# Reading the interface between a minibinder and a fungal G3BP-like protein

Target, a putative G3BP-like protein from fungi (possibly one domain of it): MADTHASLEMISWTFVQEYYSFLNKDPARLHRFYTKKSSFLHGHEGEMASLCVGQQEIHDKITKLDFRDCKVMVSNVDCQASANNGIVIMVLGEMSNNGGPSQKFVQTFFLAEQPKGYYVLNDIFRFLNEESDSEASESDEIP

Starting minibinder, 80 residues: DDDDDDYDFNLDSVDEVDRARREAIEKLERGEPSVDFALRFPFRDGDDDEAFITVFRLLPRGPGSGQYRLIVLSSELERR

Predicted structure:
């Protein structure tokens, strides 16, 4: 499918733009990017986060995250060719959910090849801690 | 494994997305402070063919870096 870095970059940016478009408008459909074999992890830096496996667990988790008009700024997209024509993609960015404060994140995808495109086999997401935020008690993240 | 319902990402849009991104980069290199552009992302909803129209904003990350930031400004379901 893609056999050069330029081709991988085109595919990766397209995926990233499409994925975050769905996140913005229709997060209830995001689970459709994944399969029954896919793994999904979503949490904050330093948090114990549970691994979700398969479309249903991933759908349930995404639903609990309650994305509403989630605005995303992408500041880096890095990609590498990987096993079996797969693509590793790392995204650095910020997102603001439901009009809330902007939060920095890192998200790593592994896209596995399928007959008409790709699906997400692995997805690892972490919100990153803010250096200027000394108000950890307001967030109640660590008792 | 016979679950084709997870087929929301395909390669149909790659050329259009790449062209739009390259055109936006050219405008930034000519001095525009940011560039807004729209893209259509088709998908299936049951038997229906649907699409989102998403508006993006591209901005330079820093002077001379050759890197850009991309903001997802809005997405709307295409109306028939």
């Amino acid at each position: 499918m893609a056999d050069t870095h330029a081709s991988l970059e085109m595919i990766s940016w397209t995926f990233v733009q499409e994925y975050y478009s769905f996140l913005n408008k229709d997060p209830a459909r995001l689970h459709r990017f994944y399969t029954k074999k896919s793994s999904f992890l979503h949490g904050h830096e330093g948090e114990m986060a549970s691994l979700c496996v398969g479309q249903q667990e991933i759908h349930d988790k995404i639903t609990k995250l309650d994305f509403r008009d989630c605005k995303v700024m992408v500041s880096n997209v890095d990609c590498q060719a990987s096993a079996n024509n797969g693509i590793v993609i790392m995204v650095l960015g910020e997102m603001s959910n439901n009009g809330g404060p902007s939060q920095k994140f890192v998200q790593t995808f592994f896209l596995a090849e399928q007959p008409k495109g790709y699906y997400v086999l692995n997805d690892i997401f972490r919100f990153l801690n803010e250096e200027s935020d000394s108000e950890a008690s307001e967030s109640d993240e660590i008792p | 494994d016979d679950d084709d319902d997870d087929y929301d990402f395909n390669l149909d849009s790659v050329d259009e997305v790449d062209r739009a991104r390259r055109e936006a980069i050219e405008k930034l290199e000519r001095g525009e402070p940011s560039v807004d552009f729209a893209l259509r992302f088709p998908f299936r909803d049951g038997d229906d063919d649907e699409a989102f129209i998403t508006v993006f904003r591209l901005l330079p990350r820093g002077p001379g870096s050759g890197q850009y930031r991309l903001i997802v400004l809005s997405s709307e379901l295409e109306r028939r």

The site spans a helical face around target F15, Q17 and F22, a loop and strand around target Q114 and Y118, and a strand at target V72 to S75. All structures and binding effects here are computed predictions that experiments would have to confirm.

Each variant is made from and compared with the reference, the best design so far. Its changes carry forward only if it becomes the new reference. Residues belong to the binder unless marked as the target's.

## D5E+F9L+E76K

What follows from D5E+F9L+E76K? The modelled interface deteriorates. L9 still meets target T14 and F15 but loses the ring's packing against target I11, F33 and Y118. The charge reversal at 76 also removes a salt bridge to target K25, so either loss could matter.

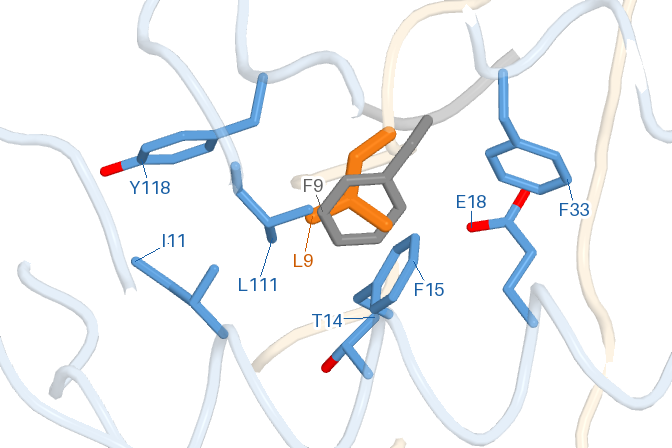
F9L, with the old side chain gray, the new one orange, and target residues including I11, F15, F33 and Y118 blue. Only one of the repeated predictions is pictured each time, with dashes for its possible hydrogen bonds; a bond that most other predictions lack is treated as absent in the text.

## F9V+R21I+F41N

How does F9V+R21I+F41N fare? The modelled interface deteriorates sharply. The changes remove two contacting rings and the arginine paired with target E9. The binder can no longer be placed reliably, so its new contacts are unknown.

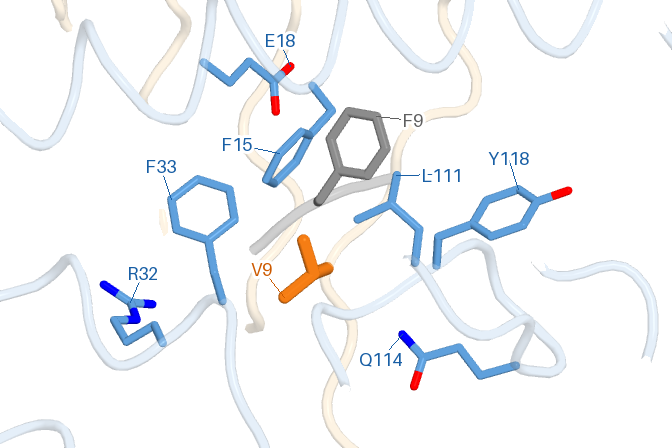
F9V near target F15, F33 and Y118.

## F37Y+F56M

Does F37Y+F56M make a difference? The modelled interface holds about level. Y37 adds a hydrogen bond to target Q17, and M56 takes over the old ring's contact with that residue. Elsewhere, E76 loses its salt bridge to target K25.

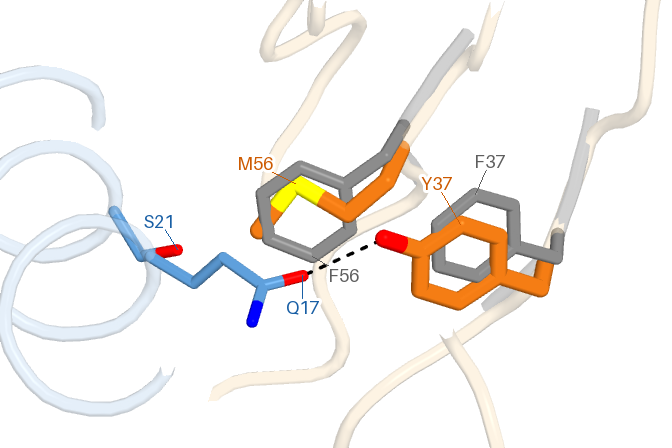
F37Y+F56M beside target Q17 and S21.

## Y7I+F9Y+R69M

What does Y7I+F9Y+R69M do? The modelled interface deteriorates. Position 7 shifts from target Q114 to target F33 and Y119, while M69 keeps its neighbours. Y9 loses target T14 and F33 and the backbone hydrogen bond to target Y118, perhaps because a hydroxyl fits this largely nonpolar pocket poorly.

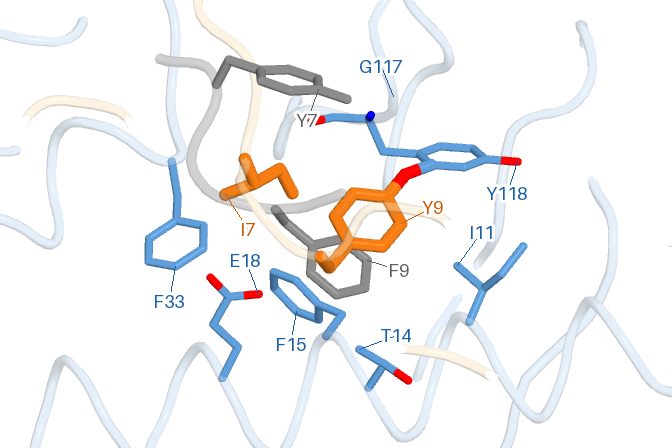
Y7I+F9Y near target F15, F33 and Y118, with the old binder overlaid on the new pose.

## F52Y+R61Q+L77Y

Where does F52Y+R61Q+L77Y lead? The modelled interface improves, making this the reference. On strand 2, Y52 retains the packing against target F22, K25 and D26 and adds a possibly helpful hydrogen bond to the last. Q61 keeps the bond to the backbone of target S75 but loses that to target N76. Y77 finds no stable partner.

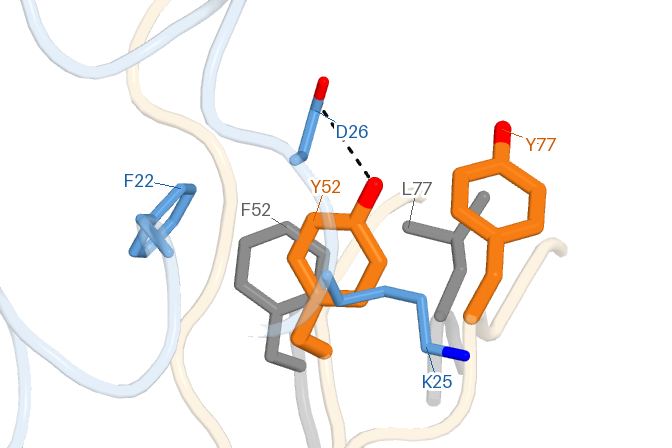
F52Y+L77Y beside target F22, K25 and D26.

## S13I+Q61F+V72M

How does S13I+Q61F+V72M compare? The modelled interface deteriorates. I13 gains packing on target T14, and M72 exchanges target N24 for target Y20 and V72. However, F61 cannot hydrogen-bond to target S75, and the binder's S75 loses its backbone bond to target N24. The lost polar contacts may outweigh the new packing.

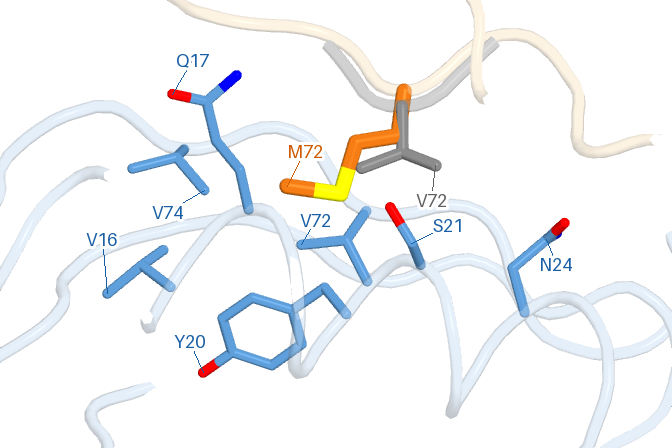
V72M near target Y20, N24 and V72.

## R21L+F41Y+D45V

What happens with R21L+F41Y+D45V? The modelled interface deteriorates greatly, leaving no trustworthy pose. In the reference, R21 rests on target W13, F41 covers target Q17, E18 and S21, and D45 pairs with target R29. Disturbing any of these could contribute.

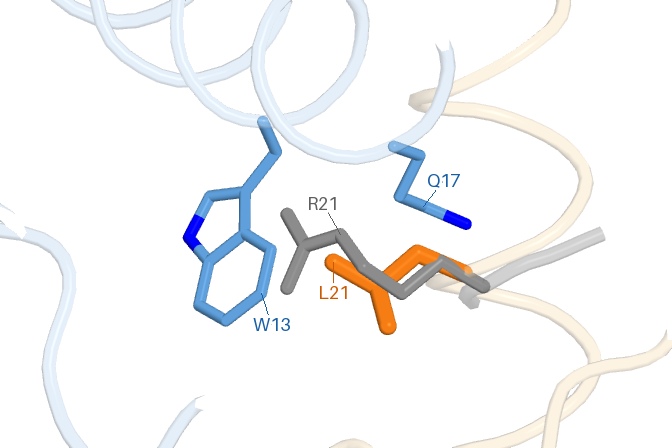
R21L near target W13 and Q17, with the variant overlaid on the earlier pose.

## N10E+V14L

What is the effect of N10E+V14L? The modelled interface is essentially unchanged. Position 10 still only grazes target K116 and G117. In the helix, leucine meets target M10, I11 and T14 as valine does, suggesting room for either.

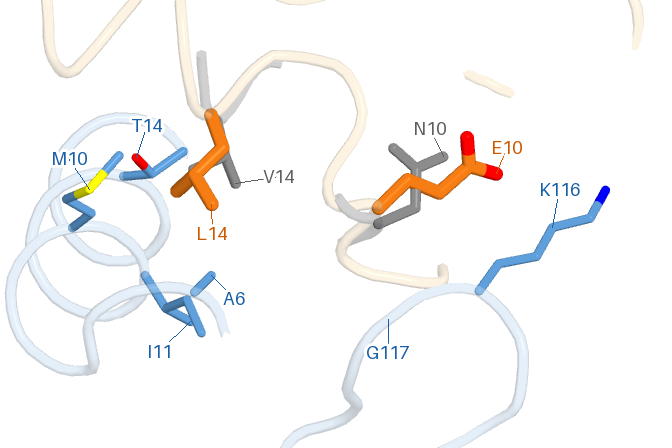
N10E+V14L near target M10, I11, T14 and K116.

## D8T+F9D+S75L

How does D8T+F9D+S75L turn out? The modelled interface deteriorates severely, and the binder's placement becomes uncertain. A charge is probably costly in the nonpolar pocket that F9 fills. Yet D8 contacts target R32 and F33, and S75 hydrogen-bonds to target N24, so those changes may share the blame.

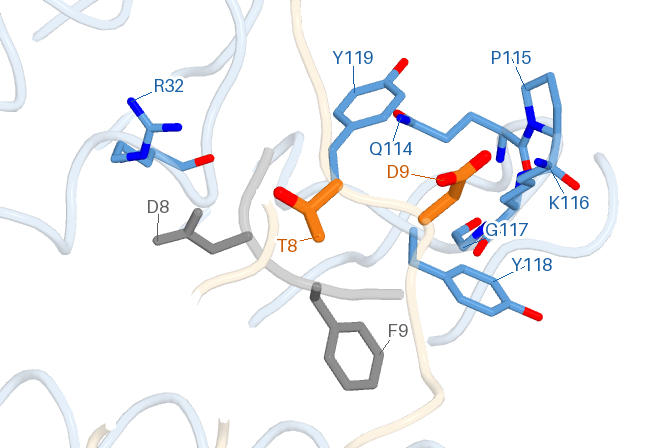
D8T+F9D near target R32, Q114 and Y118, with the variant overlaid on the earlier pose.

## Y7F+F41K+E50W

What comes of Y7F+F41K+E50W? The modelled interface deteriorates steeply. On strand 1, K41 forms a salt bridge with target E18 but gives up target Q17 and S21, possibly a poor trade for broad aromatic packing. F7 only brushes target R32, and W50 makes no lasting contact.

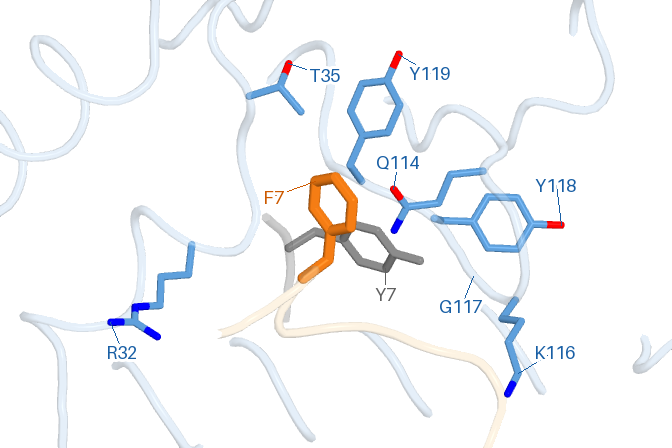
Y7F near target R32, Q114 and Y119.

## F43M+I71M

Does F43M+I71M shift the balance? The modelled interface stays much the same. In its loop, M43 keeps target R29 while losing target F22. M71 lies against target M73 just as isoleucine does.

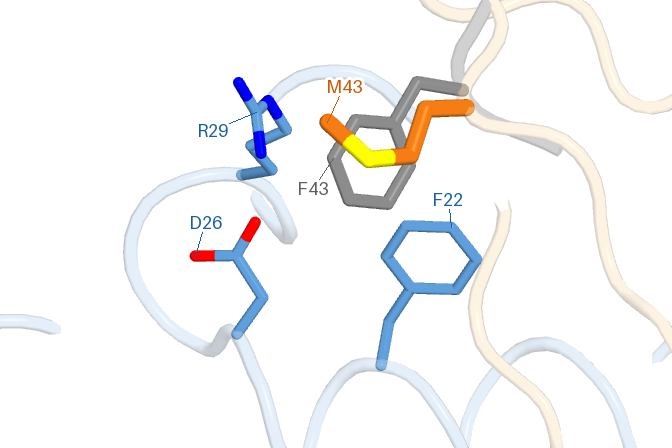
F43M beside target F22, D26 and R29.

## N10H+Y52I

What does N10H+Y52I bring? The modelled interface improves, and this variant becomes the reference. H10 settles against target K116, while nearby D5 gains target P115 and Y7 gains target Y34 and T35. I52 packs against target S21, F22 and K25 without the hydrogen bond to target D26, so that bond appears dispensable at this position. Neither change can be credited alone.

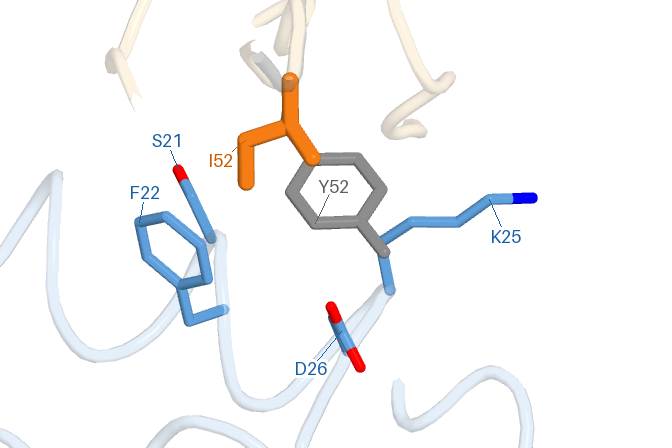
Y52I beside target S21, F22, K25 and D26.

## F43I+L70V

How does F43I+L70V perform? The modelled interface deteriorates sharply. I43 loses target R29, and V70 loses target Q17 while retaining target W13 and the backbone bond to target V74. These shorter, beta-branched side chains may lack the necessary reach.

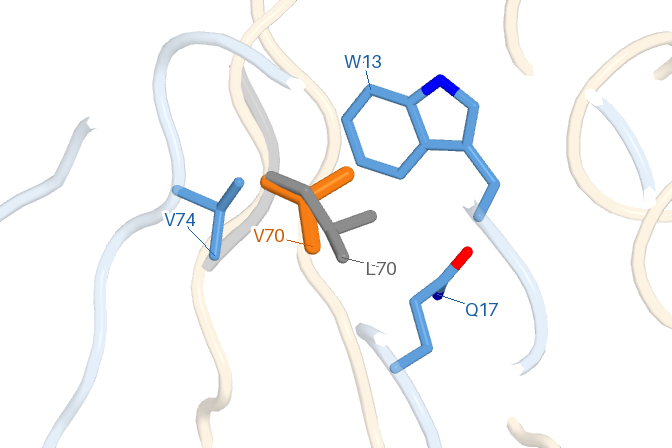
L70V beside target W13, Q17 and V74.

## Y7D+I71M

What results from Y7D+I71M? The modelled interface deteriorates. D7 hydrogen-bonds to target Q114 but loses the ring's contacts with target Y34, T35 and Y119. M71 again keeps target M73, which makes Y7D the likelier cause, though it is not tested alone.

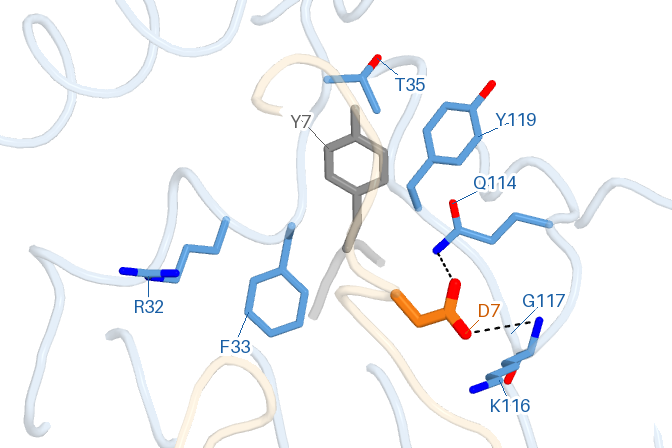
Y7D near target T35, Q114 and Y119.

## F9S+D18Y+L70M

Where does F9S+D18Y+L70M leave the design? The modelled interface deteriorates greatly. Y18 keeps target M10, and M70 preserves leucine's contacts. Small, polar S9 loses the pocket packing and the backbone bonds to target Q114 and Y118, a plausible source of the decline.

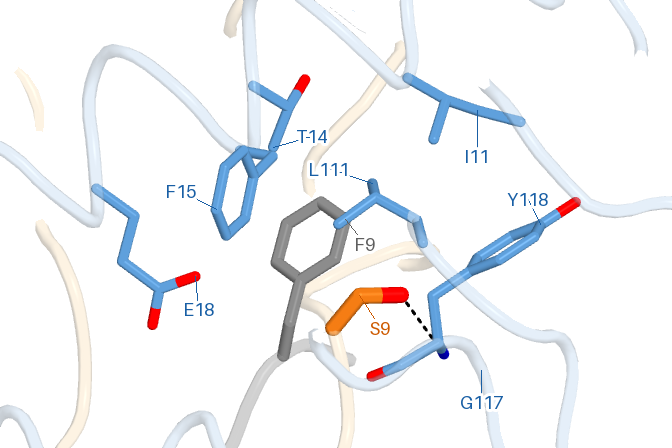
F9S near target I11, F15, L111 and Y118.

## D4Y+F41Y

How does the design respond to D4Y+F41Y? The modelled interface deteriorates. Y4 merely skims target R32, and Y41 keeps target Q17, E18, S21 and F22, so the local contacts do not explain it. Elsewhere, residues 5 to 7 lose contacts with target P115, Q114 and Y34.

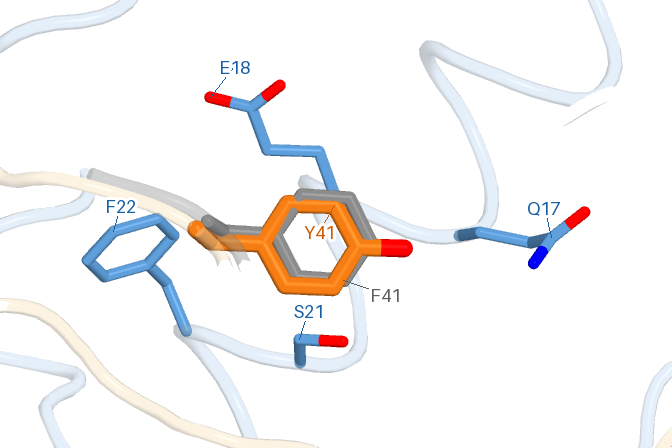
F41Y beside target Q17, E18, S21 and F22.

## F9L+R21V+Y77Q

What about F9L+R21V+Y77Q? The modelled interface deteriorates severely. L9 again reaches only part of the pocket, and V21 loses target W13. In this reference Y77 packs against and hydrogen-bonds to target K25 and D26, whereas Q77 scarcely reaches the target. All three losses may count.

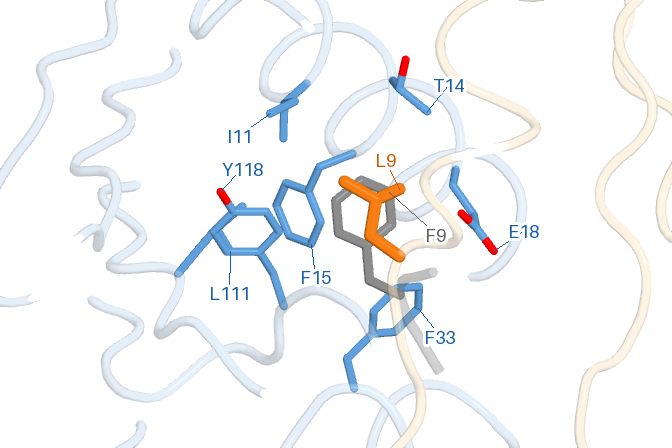
F9L near target T14, F15, F33 and Y118.

## Y7R+H10Y+F56L

How does Y7R+H10Y+F56L measure up? The modelled interface deteriorates. R7 retains only target Q114, and Y10 has little contact with target K116, while L56 still meets target Q17. A looser hold by the N-terminal loop may be responsible.

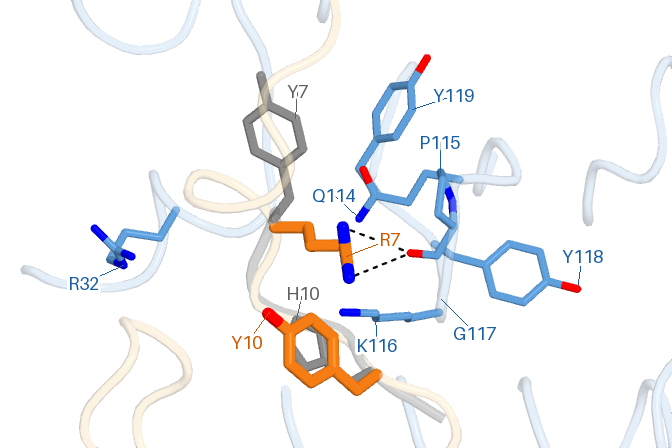
Y7R+H10Y near target Q114, K116 and Y119.

## What the target wants from a binder

The best design carries N10H+F52I+R61Q+L77Y, and its modelled interface is confidently predicted and greatly improved over the start: DDDDDDYDFHLDSVDEVDRARREAIEKLERGEPSVDFALRFPFRDGDDDEAIITVFRLLPQGPGSGQYRLIVLSSEYERR

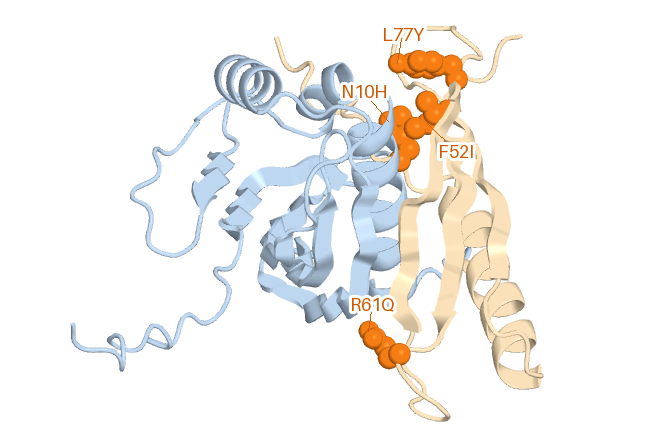
The final complex, with the target pale blue, the binder pale orange, and side chains that differ from the start as orange spheres.

The predictions favor phenylalanine at 9, in the pocket formed by target I11, T14, F15, F33, L111 and Y118. Around it, they favor tyrosine at 7 and histidine at 10. Across the helical face, they favor phenylalanine at 41, arginine at 21 against target W13, and isoleucine at 52. Phenylalanine or methionine at 43 reaches target R29, which also pairs with acidic D45.

Along strand 3, the favored design pairs the backbones of L70 and V72 with the target strand. S75, E76 and Y77 supply polar contacts to target N24, K25 and D26, while Q61 in a loop donates a hydrogen bond to target S75. Positions 14, 56 and 71 appear to tolerate some nonpolar exchanges.

The predictions argue against replacing the rings at 7, 9 or 41, even with close relatives. They also disfavor aliphatic residues at 21, shorter branched ones at 43 and 70, and trading hydrogen bonds for bulk around 61 and 72. Because every variant combines changes, these preferences for individual positions remain inferences.